# Fitting a minibinder to the glycerol operon regulatory protein

This site on the glycerol operon regulatory protein poses a problem of water. Its mostly helical surface mixes charged and polar groups with only a little exposed hydrocarbon. A binder must cover the greasy parts while replacing the hydrogen bonds that it takes away from the polar ones.

Target sequence, possibly one domain of the protein: MRSVDRAVSVLEILARLGEAGVTEIAVELGVHKSTAFRLLGVLENRGLVAQTKDRGKYHLGAGVLRLAGRRPCASTSRRRASRSAGSSPTSWVRR

Starting binder, 68 residues: PPPDFDLPIDFNEEGMRAMRRLNRFVFRNARLGRSRSEIRREFLRRFRRNFPGESEETGRAYFAGLVA

Predicted structure:
Amino acid sequence: MRSVDRAVSVLEILARLGEAGVTEIAVELGVHKSTAFRLLGVLENRGLVAQTKDRGKYHLGAGVLRLAGRRPCASTSRRRASRSAGSSPTSWVRR
Amino acid sequence: PPPDFDLPIDFNEEGMRAMRRLNRFVFRNARLGRSRSEIRREFLRRFRRNFPGESEETGRAYFAGLVA
């Protein structure tokens, strides 16, 4: 299951850094660049990462947002406190 | 080697651009419905041209991990 662990690590690295090149990702994972490119290719094909116009830099793709939007939110919201003041139930959708 | 094997290839800037093009080639042609064997054959030809010091086995392992 190294491939799955590594793919998840790529996503975590990009979440932490915002964006990163293949070299940075390979260093973070402790793998050769070819392995990092392979992982990024698979993730990009699924929409989970994307490249910027700067070429060679990757960031989390829209697929991550789609997956997160289908999960129940665990209890870490600060916005729930503000809605008790009679705010519209859709007030946090405006983000 | 299994698809999750670490592939011992490190790239200069030109190699990184070539591998990026190879990834895009594979997935574009897969989405167009081209046969896996045809895509692999052309991938290996381009891989050998761009990375002549690497074994064909390494190219096959990379491709298998890409489409597995």
């Amino acid at each position: 299951m190294r491939s799955v662990d590594r793919a998840v690590s790529v996503l975590e690295i990009l979440a932490r850094l915002g964006e990163a090149g293949v070299t940075e990702i390979a260093v973070e994972l402790g793998v050769h660049k070819s392995t990092a490119f392979r992982l990024l290719g698979v993730l990009e094909n699924r929409g989970l990462v994307a490249q910027t116009k700067d070429r060679g830099k990757y960031h989390l793709g829209a697929g991550v947002l789609r997956l997160a939007g289908r999960r129940p939110c665990a209890s870490t919201s600060r916005r729930r406190a503000s809605r008790s003041a009679g705010s519209s139930p859709t007030s946090w959708v405006r983000r | 080697p299994p698809p999750d094997f670490d592939l011992p290839i490190d790239f200069n800037e030109e190699g990184m651009r070539a591998m990026r093009r190879l990834n895009r080639f594979v997935f574009r042609n897969a989405r167009l419905g081209r046969s896996r064997s045809e895509i692999r054959r052309e991938f290996l030809r381009r891989f050998r041209r761009n990375f002549p010091g690497e074994s064909e086995e390494t190219g096959r392992a990379y491709f298998a991990g890409l489409v597995a």

The binder initially laid its N-terminal loop along target residues His32 to Thr35, set its first helix against target Phe37, Gly41, Val42 and Asn45, and brought its third helix up to target Arg38.

All structures and outcomes here were computed, not measured. Each step made two mutations in the binder and compared the variant with the reference, meaning the best design up to that point.

## Step 1: Phe5Arg/Phe27Thr

For the Phe5Arg/Phe27Thr variant, predicted binding deteriorated. In the starting design, loop residue Phe5 hydrogen-bonded through its backbone to target Arg38, while Phe27, in the first helix, covered target Gly41, Val42 and Asn45. The variant could not be placed reliably, so its contacts were unknown. Threonine may have been too small to cover that patch, and arginine may have been repelled by target Arg38. The starting design remained the reference.

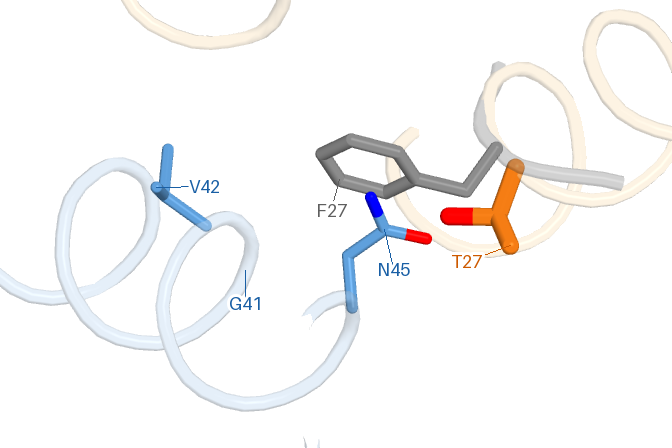
Phe27Thr, laid onto the earlier pose, by target Gly41, Val42 and Asn45, with the old side chain gray, the new one orange and target residues blue. Dashes in these pictures mark polar contacts in a single prediction; a bond that most other predictions lack is treated as absent in the text.

## Step 2: Ile9His/Arg20Asn

The computed call on Ile9His/Arg20Asn was much worse. Loop residue Ile9 had rested against target Ser34 and made backbone hydrogen bonds to it, and Arg20, in the first helix, had lain against target Phe37. No dependable binding arrangement emerged. Asparagine lacks the long hydrocarbon stem with which arginine can cover a ring, a plausible cost, though histidine could also have been responsible. Neither mutation was kept.

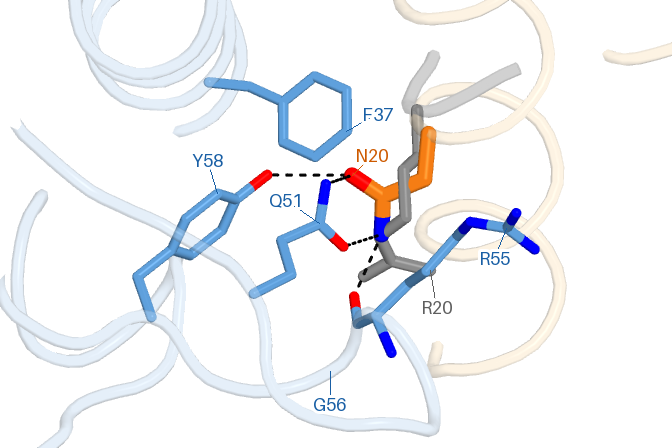
Arg20Asn with target Phe37, Gln51, Arg55 and Tyr58.

## Step 3: Ile9Thr/Gly65Trp

Ile9Thr/Gly65Trp was flagged for a possible large loss of predicted affinity. Gly65, in the third helix, had only grazed target Arg38 and Val42, and the variant's position on the target was uncertain. Tryptophan may not have fitted where glycine allowed a close approach. Threonine also made the side chain beside target Ser34 more polar, and the two effects could not be separated. The reference stood.

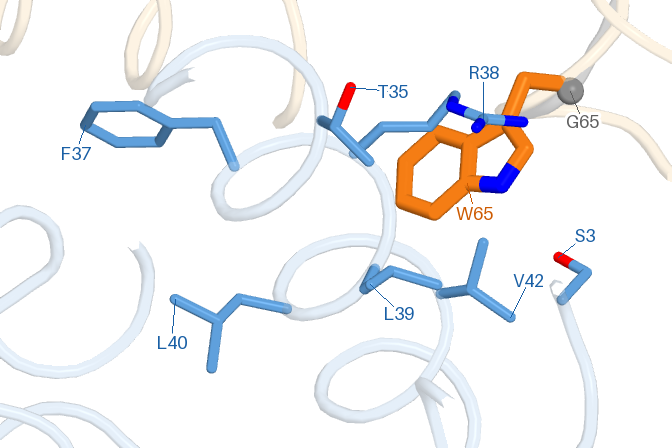
Gly65Trp, laid onto the earlier pose, near target Thr35, Arg38 and Val42.

## Step 4: Phe5Tyr/Phe11Leu

Against the reference, the modelled outcome for Phe5Tyr/Phe11Leu was a wash. Tyr5 kept the backbone hydrogen bond to target Arg38. In the same loop, Leu11 preserved phenylalanine's contacts with target Lys33 and Ser34 and also reached target Phe37. However, binder Ile9 and Asp10 lost hydrogen bonds to target Ser34 and Lys33, respectively, perhaps cancelling the extra packing. The pair was not adopted.

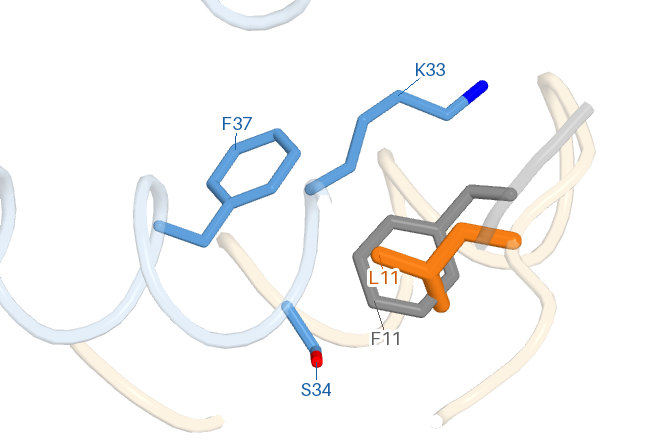
Phe11Leu with target Lys33, Ser34 and Phe37.

## Step 5: Arg20Lys/Asn23Gln

With Arg20Lys/Asn23Gln, predicted binding improved greatly. Lys20 still lay against target Phe37, but now also formed a salt bridge with target Glu44 and hydrogen bonds to target Gln51 and Tyr58. A helical turn away, Gln23 retained asparagine's hydrogen bond to the backbone of target Phe37 and added packing against that residue.

Both side chains offer a hydrocarbon stem with a polar tip, which probably suited a ring bordered by polar groups. Their separate contributions were unknown, and the gain came despite some lost hydrogen bonds from the binder's loop. This variant became the reference.

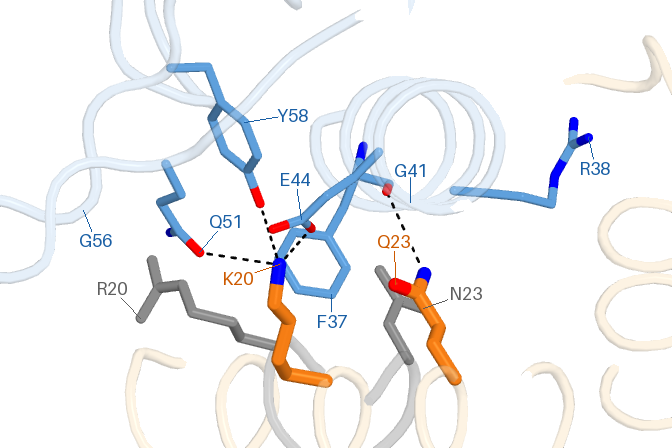
Arg20Lys/Asn23Gln with target Phe37, Glu44, Gln51 and Tyr58.

## Step 6: Asp6Ser/Leu7His

For Asp6Ser/Leu7His, the computed call was no real difference. Asp6 had touched target Val31 and hydrogen-bonded to target His32 and Thr35, while the Leu7 backbone had bonded to target Ser34 and Thr35. Neither replacement held a persistent contact, and binder Asp4 also let go of the target. The contacts did not explain why so much could be lost at no apparent cost. The reference was unchanged.

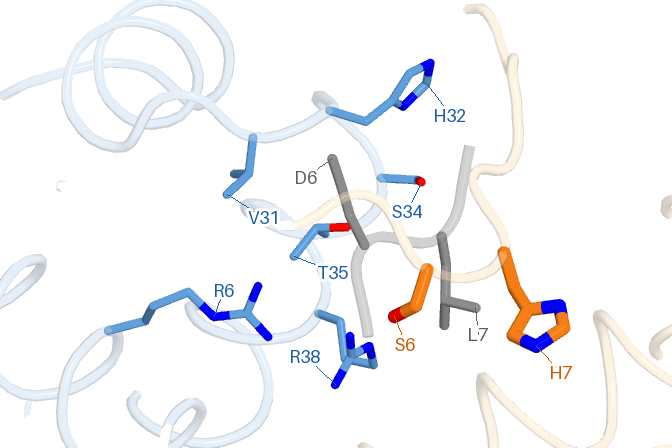
Asp6Ser/Leu7His near target Val31, His32, Ser34 and Thr35.

## Step 7: Leu7Ala/Phe27Val

The prediction flagged Leu7Ala/Phe27Val for a possible steep drop in affinity. It yielded no trustworthy docked structure. Because position 7 had just tolerated histidine and the loss of its contacts, suspicion fell more on position 27. Valine, like threonine, is short and branched, and probably could not replace the broad ring over target Gly41, Val42 and Asn45. Both mutations were discarded.

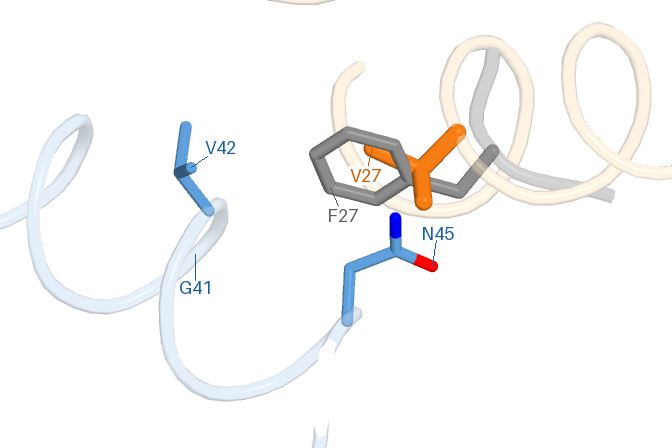
Phe27Val, laid onto the earlier pose, by target Gly41, Val42 and Asn45.

## Step 8: Phe5Tyr/Leu7Val

The modelled outcome for Phe5Tyr/Leu7Val, relative to the reference, was a gain. Tyr5 maintained the backbone bond to target Arg38, and Val7 kept the one to target Ser34 but not to Thr35. Their neighbors changed partners: binder Asp6 formed a salt bridge with target Arg6, and binder Asp4 traded hydrogen bonds with target Arg2 and Arg6 for one with target Arg38. The benefit may therefore have come indirectly, from how the loop settled against these arginines. Both mutations were carried into the new reference.

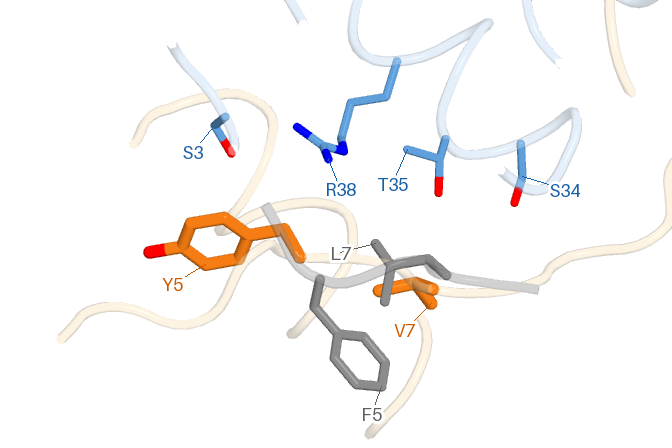
Phe5Tyr/Leu7Val with target Ser34, Thr35 and Arg38.

## Step 9: Asp4Asn/Asn50His

In the Asp4Asn/Asn50His variant, predicted binding persisted essentially unchanged. Asp4 had made a salt bridge with target Arg2 and a backbone bond to target Arg38, whereas neutral Asn4 had no lasting contact. Position 50, in the second helix, did not engage the target with either side chain. The salt bridge thus seemed dispensable, perhaps because water competes well for charges near a chain end. The reference stayed.

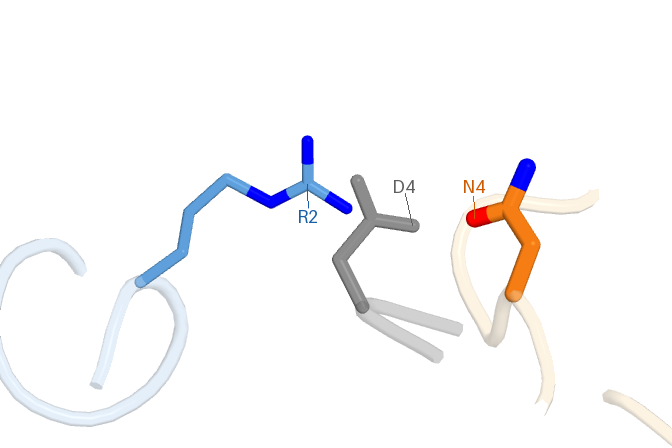
Asp4Asn by target Arg2, with the old binder laid onto the new pose.

## Step 10: Gln23Thr/Tyr62Met

Gln23Thr/Tyr62Met drew a computed call of far worse. Gln23 had leaned on target Phe37, and Tyr62, in the third helix, on target Ser34 and Arg38. The resulting complex was too uncertain to read. Threonine shortened the reach at position 23, and methionine removed a flat ring of the kind that often sits well against arginine. Either could have mattered, and neither was retained.

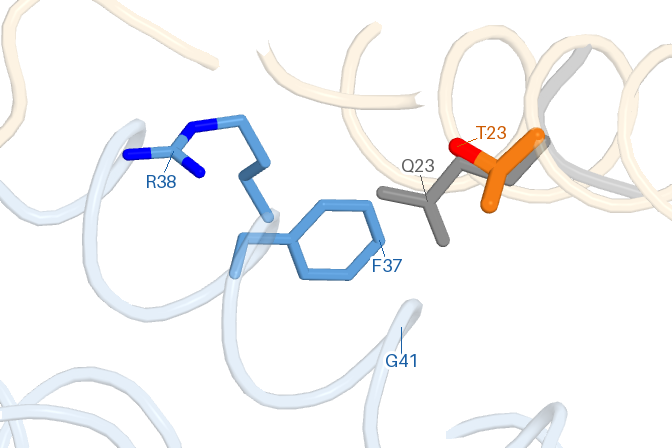
Gln23Thr, laid onto the earlier pose, near target Phe37, Arg38 and Gly41.

## Step 11: Asp6Leu/Arg17Tyr

Asp6Leu/Arg17Tyr raised a flag for a possible loss of predicted affinity. Leu6 merely touched target Thr35, giving up aspartate's hydrogen bond there and its salt bridge with target Arg6. Backbone bonds from binder Asp4 and Val7 disappeared too. In the first helix, Arg17 had been free of the target, but Tyr17 met target Asp54 and Arg55, hydrogen-bonding to the latter, and binder Arg24 paired with target Asp54.

These additions apparently did not compensate. Since serine had been tolerated at position 6 in an earlier reference, the trouble may have been a greasy side chain in polar surroundings. The variant was set aside.

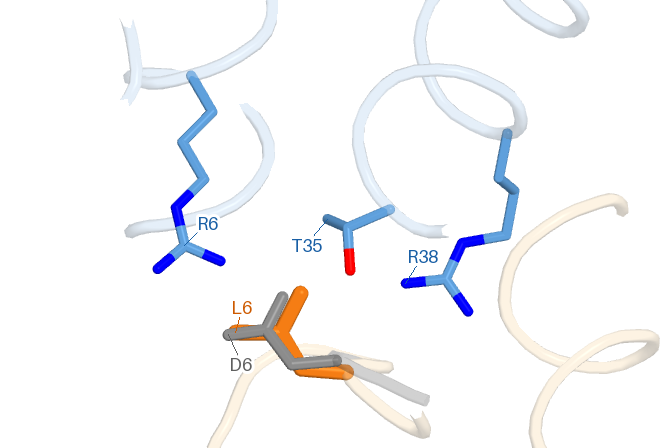
Asp6Leu with target Arg6, Thr35 and Arg38.

## Step 12: Phe11Lys/Arg17Glu

Compared with the reference, Phe11Lys/Arg17Glu came out as a large modelled loss. Phe11 had nestled against target Ser34 and Phe37, but Lys11 did not stay in contact, and Glu17 found no partner. The binder shifted, rearranging its loop contacts and breaking the salt bridge from binder Asp6 to target Arg6. A positive charge near target Lys33 probably made a poor substitute for hydrophobic packing, although the charge reversal at position 17 may have contributed. The reference was retained.

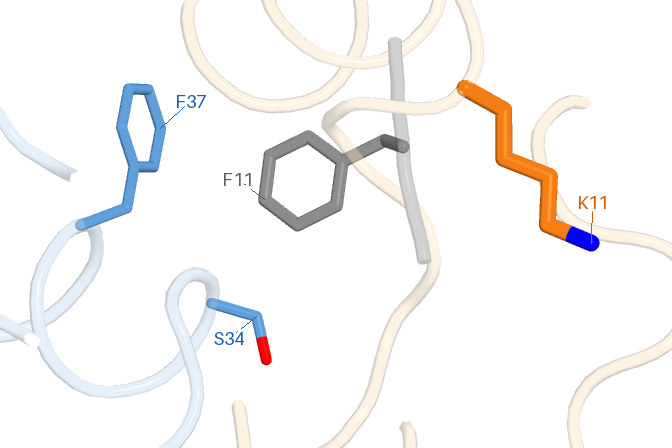
Phe11Lys with target Ser34 and Phe37.

## Step 13: Arg17Pro/Gln23Glu

For Arg17Pro/Gln23Glu, predicted binding deteriorated sharply, with no convincing placement of the binder. Position 17 had made no regular contact, but proline lacks a backbone NH and could have disturbed the first helix. Glutamate kept the length of Gln23, yet put a charge against target Phe37 and ordinarily cannot donate a hydrogen bond to a backbone carbonyl. Neither mutation went forward.

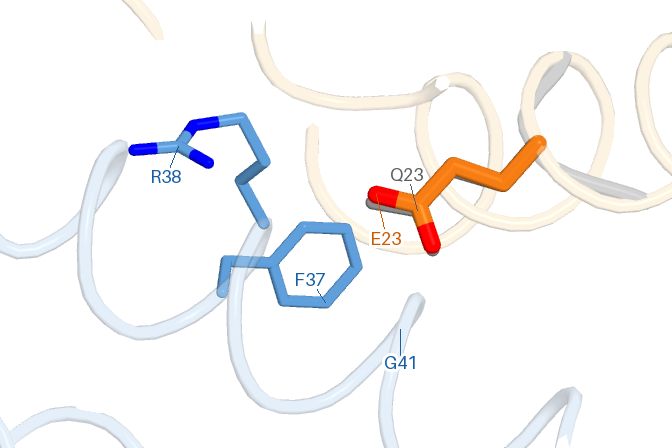
Gln23Glu, laid onto the earlier pose, near target Phe37, Arg38 and Gly41.

## Step 14: Arg31Leu/Gly65Ala

The computed verdict on Arg31Leu/Gly65Ala was markedly worse. In the first helix, Leu31 lost arginine's hydrogen bond to target Asn45. Ala65 kept glycine's backbone bond to target Arg38 and added packing there, as did binder Leu66, while binder Asp4 lost its bond to that arginine. The missing bond to target Asn45 was a plausible cause, although even a methyl group at position 65 might have strained the fit. The reference held.

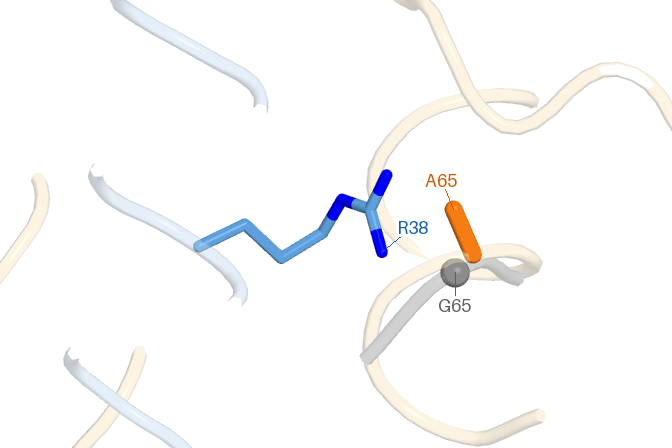
Gly65Ala by target Arg38, with the old binder laid onto the new pose.

## Step 15: Pro8Thr/Gly65Tyr

A possible major loss of predicted affinity was the flag on Pro8Thr/Gly65Tyr. Loop residue Pro8 had sat against target His32, and Gly65 had bonded to target Arg38. The variant had no well-defined bound position. Threonine may have loosened the loop, while tyrosine, like tryptophan, probably crowded the third helix away from the target. The pair was dropped.

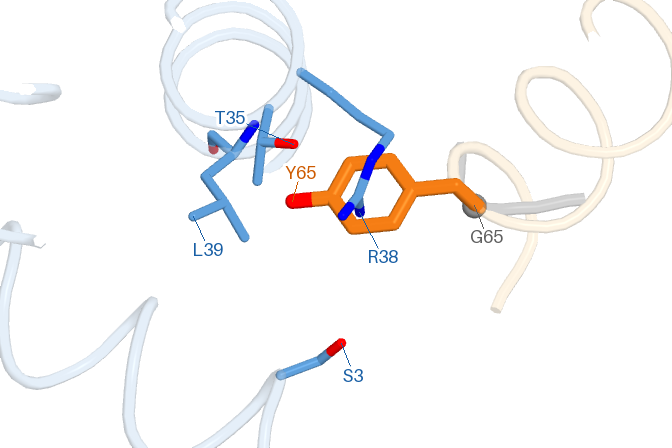
Gly65Tyr, laid onto the earlier pose, near target Ser3, Thr35 and Arg38.

## Step 16: Asp4Asn/Phe11Leu

For Asp4Asn/Phe11Leu, the modelled comparison with the reference showed a gain. Asn4 only brushed target Arg2, relinquishing the salt bridge and the backbone bond to target Arg38. Leu11 preserved the packing against target Ser34 and Phe37 and restored a backbone hydrogen bond to target Lys33. The smaller side chain may have let the loop sit closer. Each mutation had previously appeared in a neutral pair, however, so the benefit seemed to depend on context. This variant became the reference.

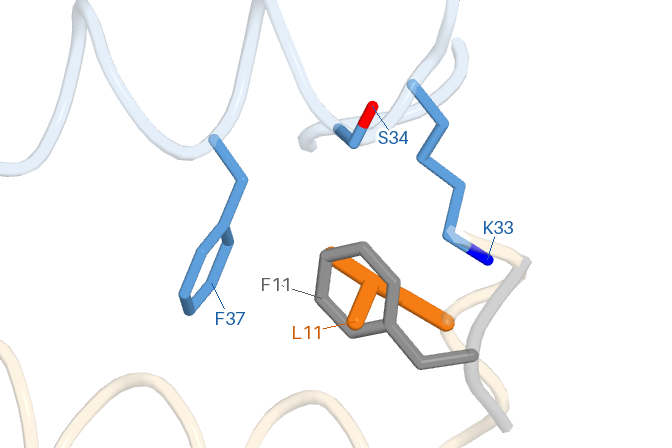
Phe11Leu beside target Lys33, Ser34 and Phe37.

## Step 17: Phe25Ala/Ala30Leu

With Phe25Ala/Ala30Leu, predicted binding stayed about the same. Both positions lay in the first helix, and neither engaged the target before or after mutation, which probably explained the tolerance for such different side-chain sizes. The reference did not change.

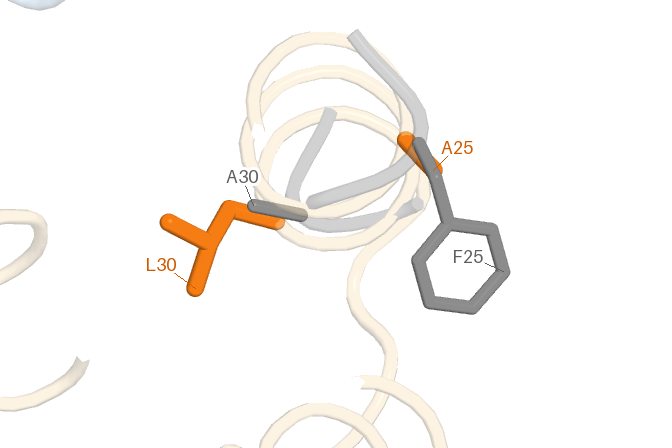
Phe25Ala/Ala30Leu, with no target residue close enough to be drawn.

## The best design

The best design came from step 16 and carried Asp4Asn/Phe5Tyr/Leu7Val/Phe11Leu/Arg20Lys/Asn23Gln. It was predicted to bind far better than the starting design, with a confidently modelled interface.

Final sequence: PPPNYDVPIDLNEEGMRAMKRLQRFVFRNARLGRSRSEIRREFLRRFRRNFPGESEETGRAYFAGLVA

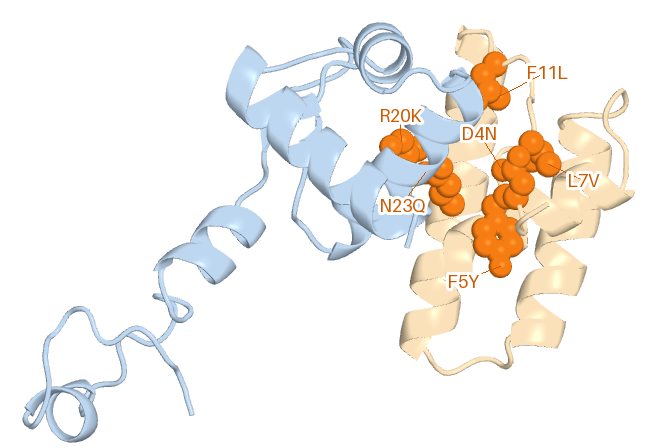
The whole final complex, with the target pale blue, the binder pale orange and side chains that differ from the start as orange spheres.

## What this target wants from a binder

The predictions favored surrounding target Phe37 with hydrocarbon, supplied by binder Leu11, Met16 and Met19 and the stems of Lys20 and Gln23. Position 20 did best with a lysine reaching target Glu44 and Tyr58, and position 23 with a neutral amide bonding to the target backbone.

Farther along, they favored a broad ring at binder position 27 over target Gly41, Val42 and Asn45, and an arginine at 31 bonding to target Asn45. Against target Arg38, they favored tyrosine at binder position 62 and glycine at 65. The binder's loop contributed backbone bonds from positions 7, 9 and 11 to target Ser34 and Lys33, with Pro8 against target His32 and Asp6 pairing with target Arg6 and Arg38.

The changes to avoid, by these predictions, were shortening binder side chains 20, 23 or 27, enlarging Gly65, replacing Ile9 with a polar residue, putting charge at 11 or 23, and placing leucine at 6 or 31. Because every mutation came with a partner, these preferences remain inferences from computed pairs.